Side-chain changes in a minibinder against a NIPSNAP domain protein

The target, a NIPSNAP domain-containing protein from Alphaproteobacteria, had this sequence: MIIDHRTYYTKAARTGDFLSLWERMALPYQMKYLEDFIGMFTCDVGDLSQIVHLWRYENQGERERRRTEMYQDPGWLQYIEELKASELLVKMENKILKPVSFSPMQ

The starting binder, 91 residues long, had this one: SDFSEEQMRQALREAKPYLDRRAQRVAESGGERLSLAELRAFRALGRALRLLRRGAPPAEQVRALRRFVRAFERSGSSEEVQEILRRARAA

Co-folded model of the target and the binder:
């Protein structure tokens, strides 16, 4: 099992606009193609521009296969064009995490 | 609730393509959104499929199937959801 820990950074005070766009145009395709949506979170203390979302996959091969299929969907491509045009995101990063032996999530 | 293991597996098999189509319809609508109950059904489906694929212990598989069926029942009162559950009960 792996966790794709994704952090997006918005322009100041634009987090709500990004969340609205993502819920409308990205979330349905991610639910269709990806494996396990753990959740999406805003940062209440620290860098308020941050949005964190977590996805679980059986392994890296499943993650790559599923994301590749999603990237080929015209609706996903339309979301990407809207995202680019919006200029809401300043930065995106991810970490691929593996559980340790005593992690309850395996 | 009163589904057998085989009936729950049948419900999962039929629910998967339905939920995929539901996501597509919502995205294409321009205004419709997946409800929280629908999102929970998608997540419960993903957990069940993962546990089945990895060959988790039988009791864990049954619990995941039961959680999925309950989440799917709660996801909507649509005729399609109810028809899938009705067919599964007949399996």
């Amino acid at each position: 099992m792996i966790i794709d820990h994704r952090t997006y950074y918005t322009k100041a005070a634009r987090t709500g606009d990004f969340l609205s766009l993502w819920e409308r145009m990205a979330l349905p395709y991610q639910m269709k193609y990806l494996e396990d949506f753990i959740g999406m979170f805003t940062c209440d203390v620290g860098d308020l521009s941050q949005i964190v979302h977590l996805w679980r996959y059986e392994n890296q091969g499943e993650r790559e296969r599923r994301r590749t299929e999603m990237y080929q969907d015209p609706g996903w491509l339309q979301y990407i064009e809207e995202l680019k045009a919006s200029e809401l995101l300043v930065k995106m990063e991810n970490k691929i995490l593996k559980p340790v032996s005593f992690s309850p999530m395996q | 609730s009163d589904f057998s293991e085989e009936q729950m597996r049948q419900a999962l098999r039929e629910a998967k393509p339905y939920l995929d189509r539901r996501a597509q319809r919502v995205a294409e609508s321009g205004g419709e959104r997946l409800s929280l109950a629908e999102l929970r059904a998608f997540r419960a489906l993903g957990r069940a499929l993962r546990l089945l694929r990895r060959g988790a212990p039988p009791a864990e598989q049954v619990r995941a199937l039961r959680r999925f069926v309950r989440a799917f029942e709660r996801s909507g009162s649509s005729e399609e959801v109810q028809e899938i559950l009705r067919r599964a009960r007949a399996a």

The site centered on a target helix carrying Leu27, Pro28, Tyr29, Met31 and Lys32. It continued through Glu35 to the strand residues Asp36 and Phe37, with Arg56, Glu58 and Arg66 nearby. The binder met it with two helices and the loop between them. All structures and outcomes here were computed, and none was measured. Each design was compared with its parent, the best design up to that point.

The first design changed Arg43Gln in the binder's second helix. Arg43 had formed a salt bridge with target Asp36 and a hydrogen bond to the Phe37 backbone, while lying near target Arg56. The result was far superior by the score and became the parent. Gln43 kept the backbone bond, and binder Arg47 took over the salt bridge. A neutral residue probably relieved repulsion from Arg56 without leaving Asp36 unpaired.

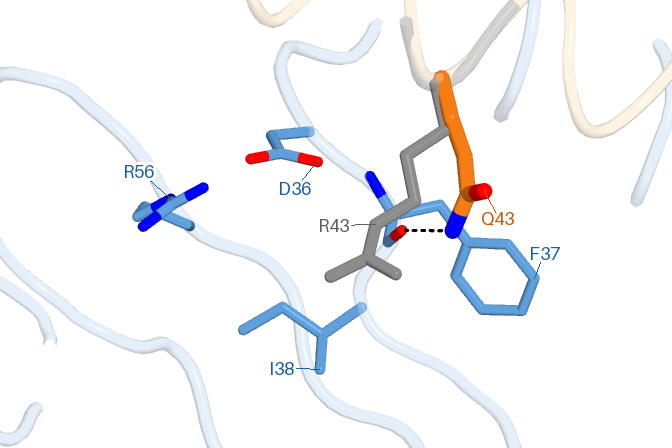
Arg43Gln beside target Asp36, Phe37, Ile38 and Arg56, with the old side chain gray, the new one orange and target residues blue. Throughout, dashed lines are the polar contacts of just the one model drawn; the text goes by what most predictions agree on, which may be fewer bonds.

Arg54Pro replaced a second-helix residue that had rested against target Glu58. This was predicted to be damaging. Pro54 made no lasting contact, and the binder shifted, losing its Gln24 bond to target Lys32 and its Ala27 packing. Proline lacks a backbone amide hydrogen, so it may have disturbed the helix.

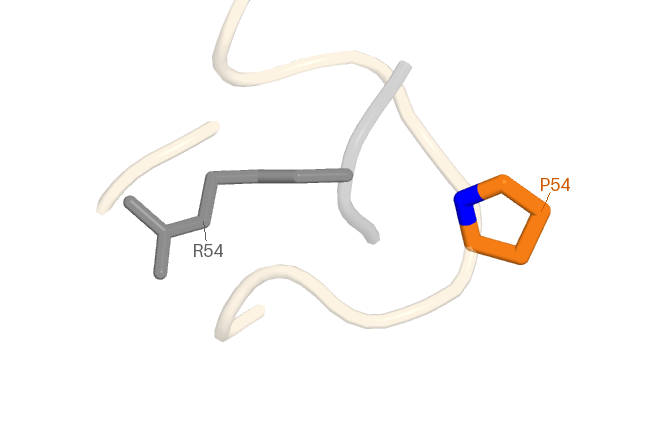
Arg54Pro, with the old binder overlaid on the new pose and no target residue near enough to draw.

In the first helix, Val26 only grazed target Pro28 before the change Val26Tyr. That design came out far inferior by the score. Tyr26 lay against target Arg24, which binder Arg33 no longer touched, and the Gln24 bond to target Lys32 disappeared. The large ring likely displaced useful neighboring contacts.

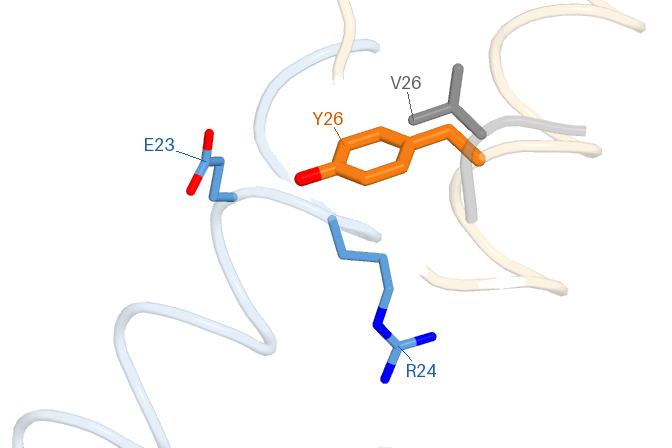
Val26Tyr near target Glu23 and Arg24, with the old binder overlaid on the new pose.

Ala23Asn altered a first-helix residue sitting against target Pro28. The prediction was that it was damaging, although Asn23 kept that packing and added a hydrogen bond to the Pro28 backbone. The contacts did not explain the loss, though partly burying a polar amide may have cost more than the bond repaid.

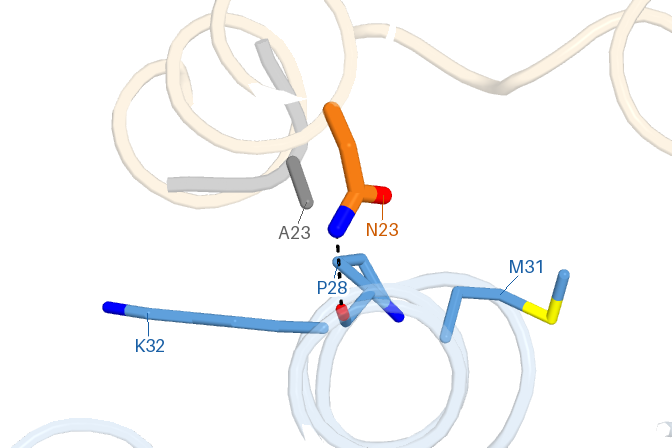
Ala23Asn with target Pro28, Met31 and Lys32.

Arg53Glu reversed a second-helix charge that had been close to target Arg66. By the score, it was inferior to the parent. Glu53 found no stable partner, and the binder moved much as it had with Pro54. Target Glu35, which paired with Arg53 in some models, may have made this spot unwelcoming to an acid.

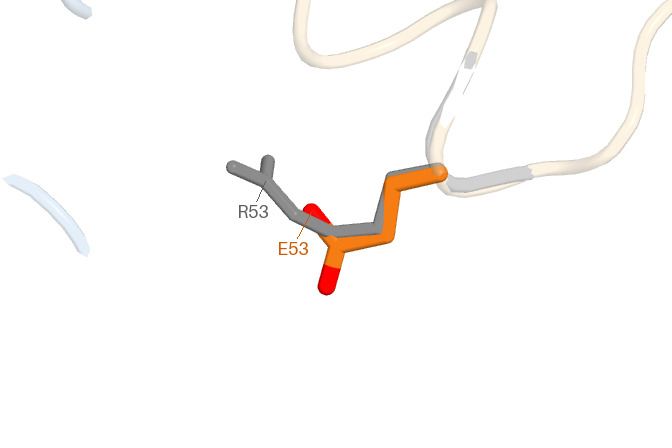
Arg53Glu, with the old binder overlaid on the new pose and no target residue within drawing range.

Gly46Asn added a side chain where the second helix had scarcely reached target Glu35. It was predicted to be advantageous and was carried forward. Asn46 hydrogen-bonded to the backbones of target Met31 and Glu35, while binder Lys16 and Phe42 gained contacts with target Lys32. The short amide apparently bridged a gap to available backbone groups.

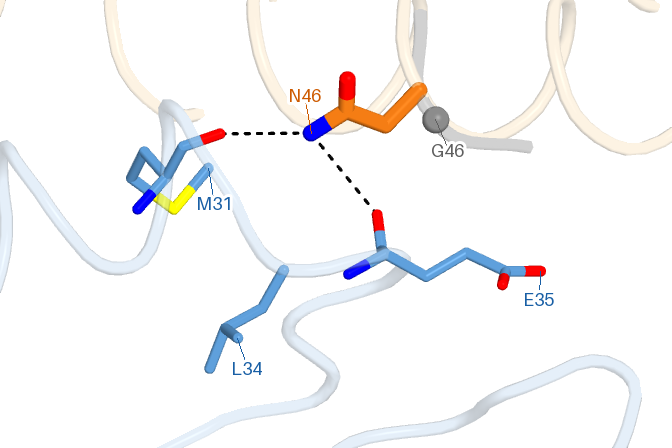
Gly46Asn with target Met31, Leu34 and Glu35.

Ala23Val and Phe42Glu were made together. Ala23 had touched target Pro28, and Phe42, in the second helix, had covered target Met31 and Lys32. The pair was far inferior by the score, and the binder could not be placed reliably. Putting a charge against Met31 was a plausible cause, but the two changes could not be separated.

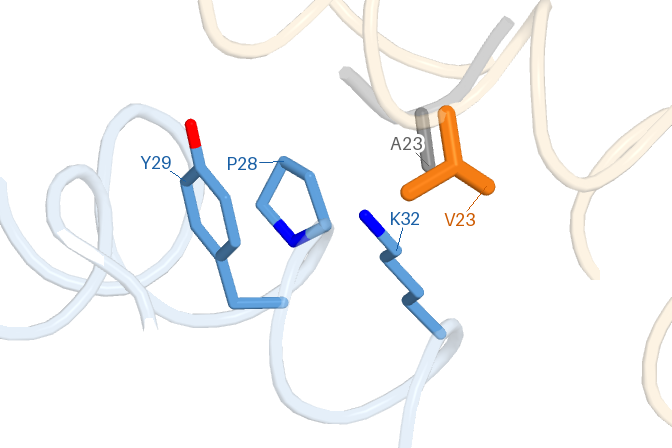
Ala23Val, one of the paired changes, with target Pro28, Tyr29 and Lys32.

Leu34Phe enlarged a binder loop residue that had leaned on target Pro28. The change was predicted to be damaging. Phe34 reached target Leu27, Pro28 and Met31, but binder Lys16 and Phe42 lost Lys32, and Asn46 lost its Met31 bond. The ring may have gained its contacts at its neighbors' expense.

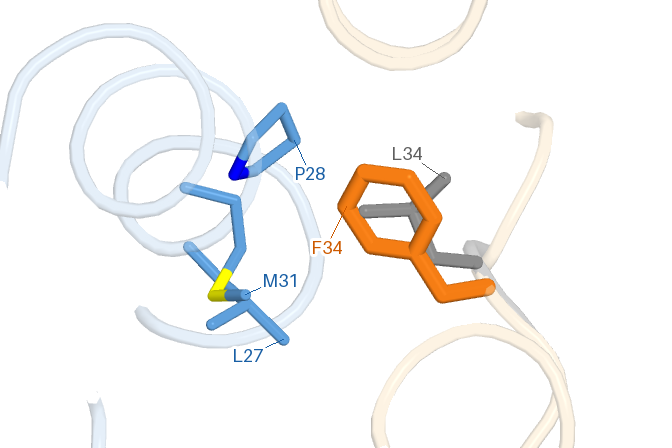
Binder Leu34Phe with target Leu27, Pro28 and Met31.

Gln43His replaced the glutamine bonded to the target's Phe37 backbone. The design was inferior by the score. His43 kept that bond and added one to target Asp36, but binder Arg47 stopped packing on Asp36 and Asn46 lost its Glu35 bond. Histidine perhaps competed with Arg47 for the aspartate.

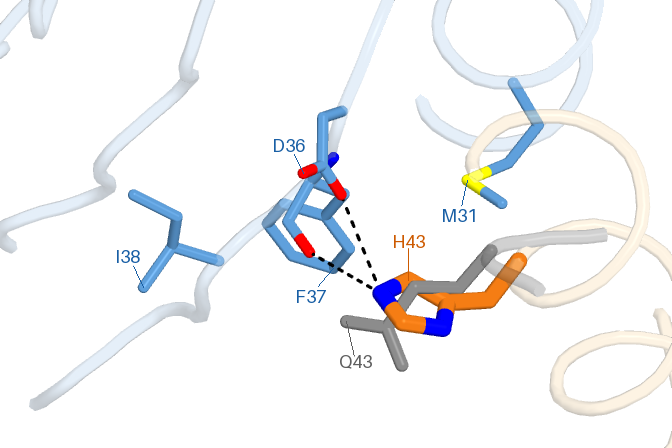
Gln43His with target Met31, Asp36, Phe37 and Ile38.

Asp20Asn neutralized a first-helix residue lying against target Lys32. It was predicted to be tolerated, with about the same result, and the parent was kept. Asn20 packed the same way, although binder Lys16 lost its bond to the Lys32 backbone. The negative charge seemed to matter little.

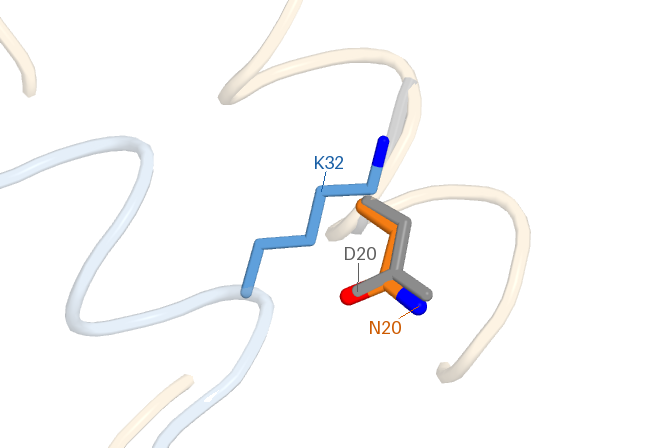
Asp20Asn beside target Lys32.

Gln43Leu removed the amide that bonded to the target's Phe37 backbone. The score was essentially level, so Gln43 stayed. Leu43 packed against Phe37, and binder Arg47 supplied the backbone bond instead. Asn46 lost its Glu35 bond here too, so that loss alone was unlikely to explain the histidine result. Position 43 seemed to suit a neutral side chain that left Asp36 to Arg47.

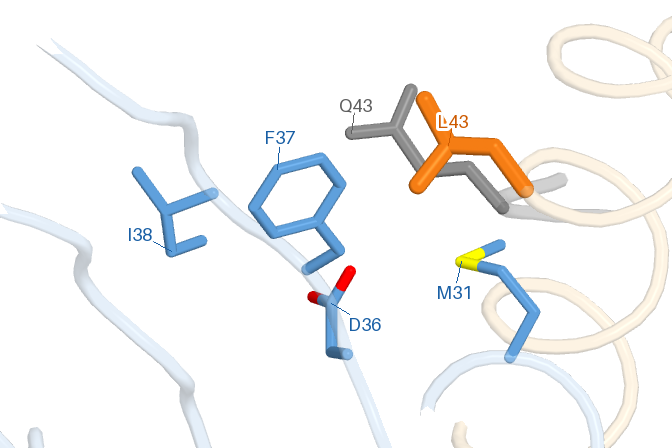
Gln43Leu with target Met31, Asp36, Phe37 and Ile38.

Phe42Val shrank the binder residue spanning target Met31 and Lys32. This was predicted to be severely damaging. Val42 touched only Met31, probably leaving much of the ring's former footprint uncovered.

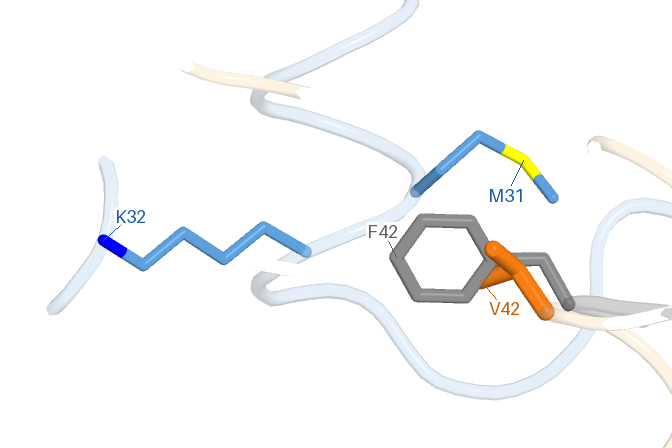
Phe42Val with target Met31 and Lys32.

Phe42Leu put a leucine in place of the same ring over target Met31 and Lys32. It was inferior by the score, though less so than valine. Leu42 also reached only Met31, and the binder lost its Lys16 bond to Lys32 and its Arg54 salt bridge to Glu58. The order of phenylalanine, leucine and valine suggested that hydrophobic size mattered here.

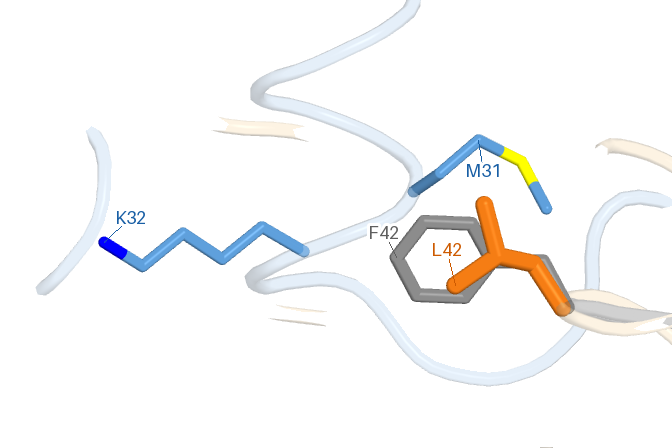
Phe42Leu with target Met31 and Lys32.

Ala27Arg lengthened a first-helix side chain that had nestled against target Pro28 and Tyr29. The design was far inferior by the score. Arg27 nevertheless added packing on target Met25 and hydrogen bonds to Gln78 and the Met25 and Gly75 backbones. Those contacts did not account for the drop, and the space may simply have been too tight.

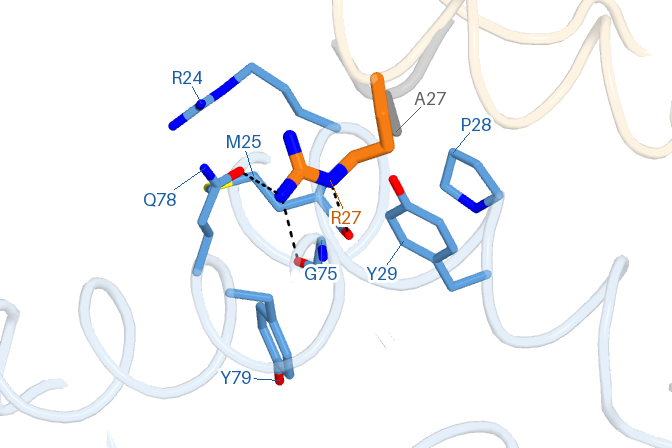
Ala27Arg with target Arg24, Met25, Pro28, Tyr29, Gly75, Gln78 and Tyr79.

Ala27Gly came paired with Leu45Ala. Ala27 had touched target Pro28 and Tyr29, while Leu45, in the second helix, had no consistent target contact. Together they were predicted to be advantageous, and both entered the parent. Gly27 only brushed the target, and Ala45 stayed clear of it. Binder Leu34 gained packing on target Met31 and Arg50 bonded to the Gln106 backbone, while Asn46 traded its Met31 bond for packing on Glu35. The smaller residues may have let the helices settle differently, but neither could be credited alone.

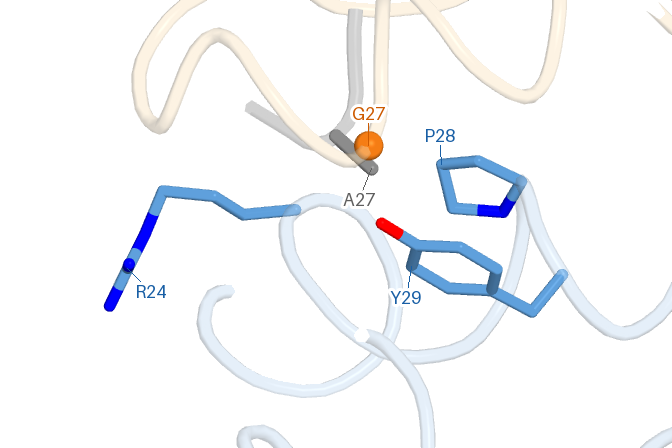
Ala27Gly, one of the paired changes, with target Arg24, Pro28 and Tyr29.

Gly27Tyr put a ring where the glycine had skimmed target Pro28 and Tyr29. The predicted effect was strongly damaging. Tyr27 packed on both and reached target Met25, Gly75 and Gln78, but binder Leu34 lost Pro28 and Met31, and Gln24 switched from Lys32 to Tyr29. As with arginine, bulk here likely hindered the overall fit.

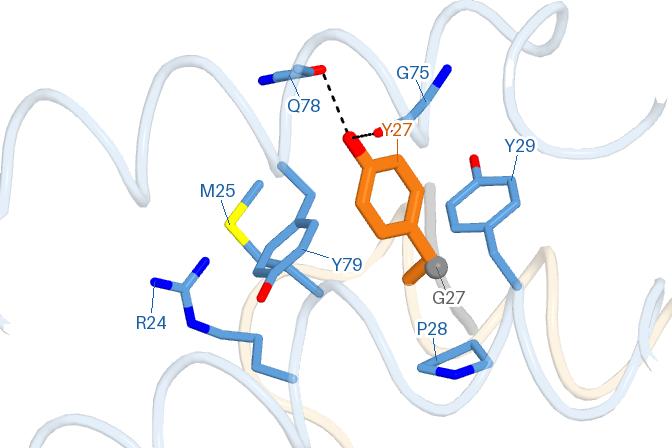
Gly27Tyr with target Arg24, Met25, Pro28, Tyr29, Gly75, Gln78 and Tyr79.

The best design overall carried Ala27Gly, Arg43Gln, Leu45Ala and Gly46Asn. It was far superior to the start by the score and had a confidently predicted interface: SDFSEEQMRQALREAKPYLDRRAQRVGESGGERLSLAELRAFQAANRALRLLRRGAPPAEQVRALRRFVRAFERSGSSEEVQEILRRARAA

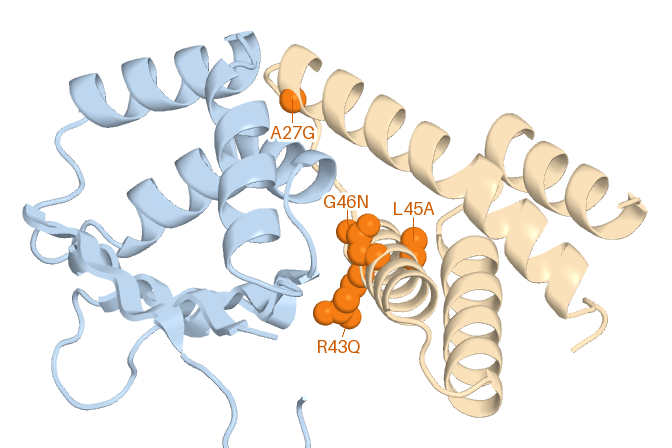
The final complex, with the target pale blue, the binder pale orange and the changed side chains as orange spheres.

The predictions favored close, largely nonpolar packing over target Leu27, Pro28 and Met31. That came from binder Ala23, Val26, Leu34, Leu39 and Phe42, though position 39 was never varied. Position 42 did best with its aromatic ring, while position 27 favored glycine or alanine. Larger residues at 23, 26, 27 and 34 fared worse even when they added contacts.

Along target Glu35 to Phe37, the predictions favored asparagine at binder position 46 and glutamine or leucine at 43, with Arg47 pairing with Asp36. Position 20 accepted either aspartate or asparagine. The choices to avoid were arginine or histidine at 43, a smaller side chain at 42, glutamate at 53, proline at 54 and, in particular, bulk at 26 or 27.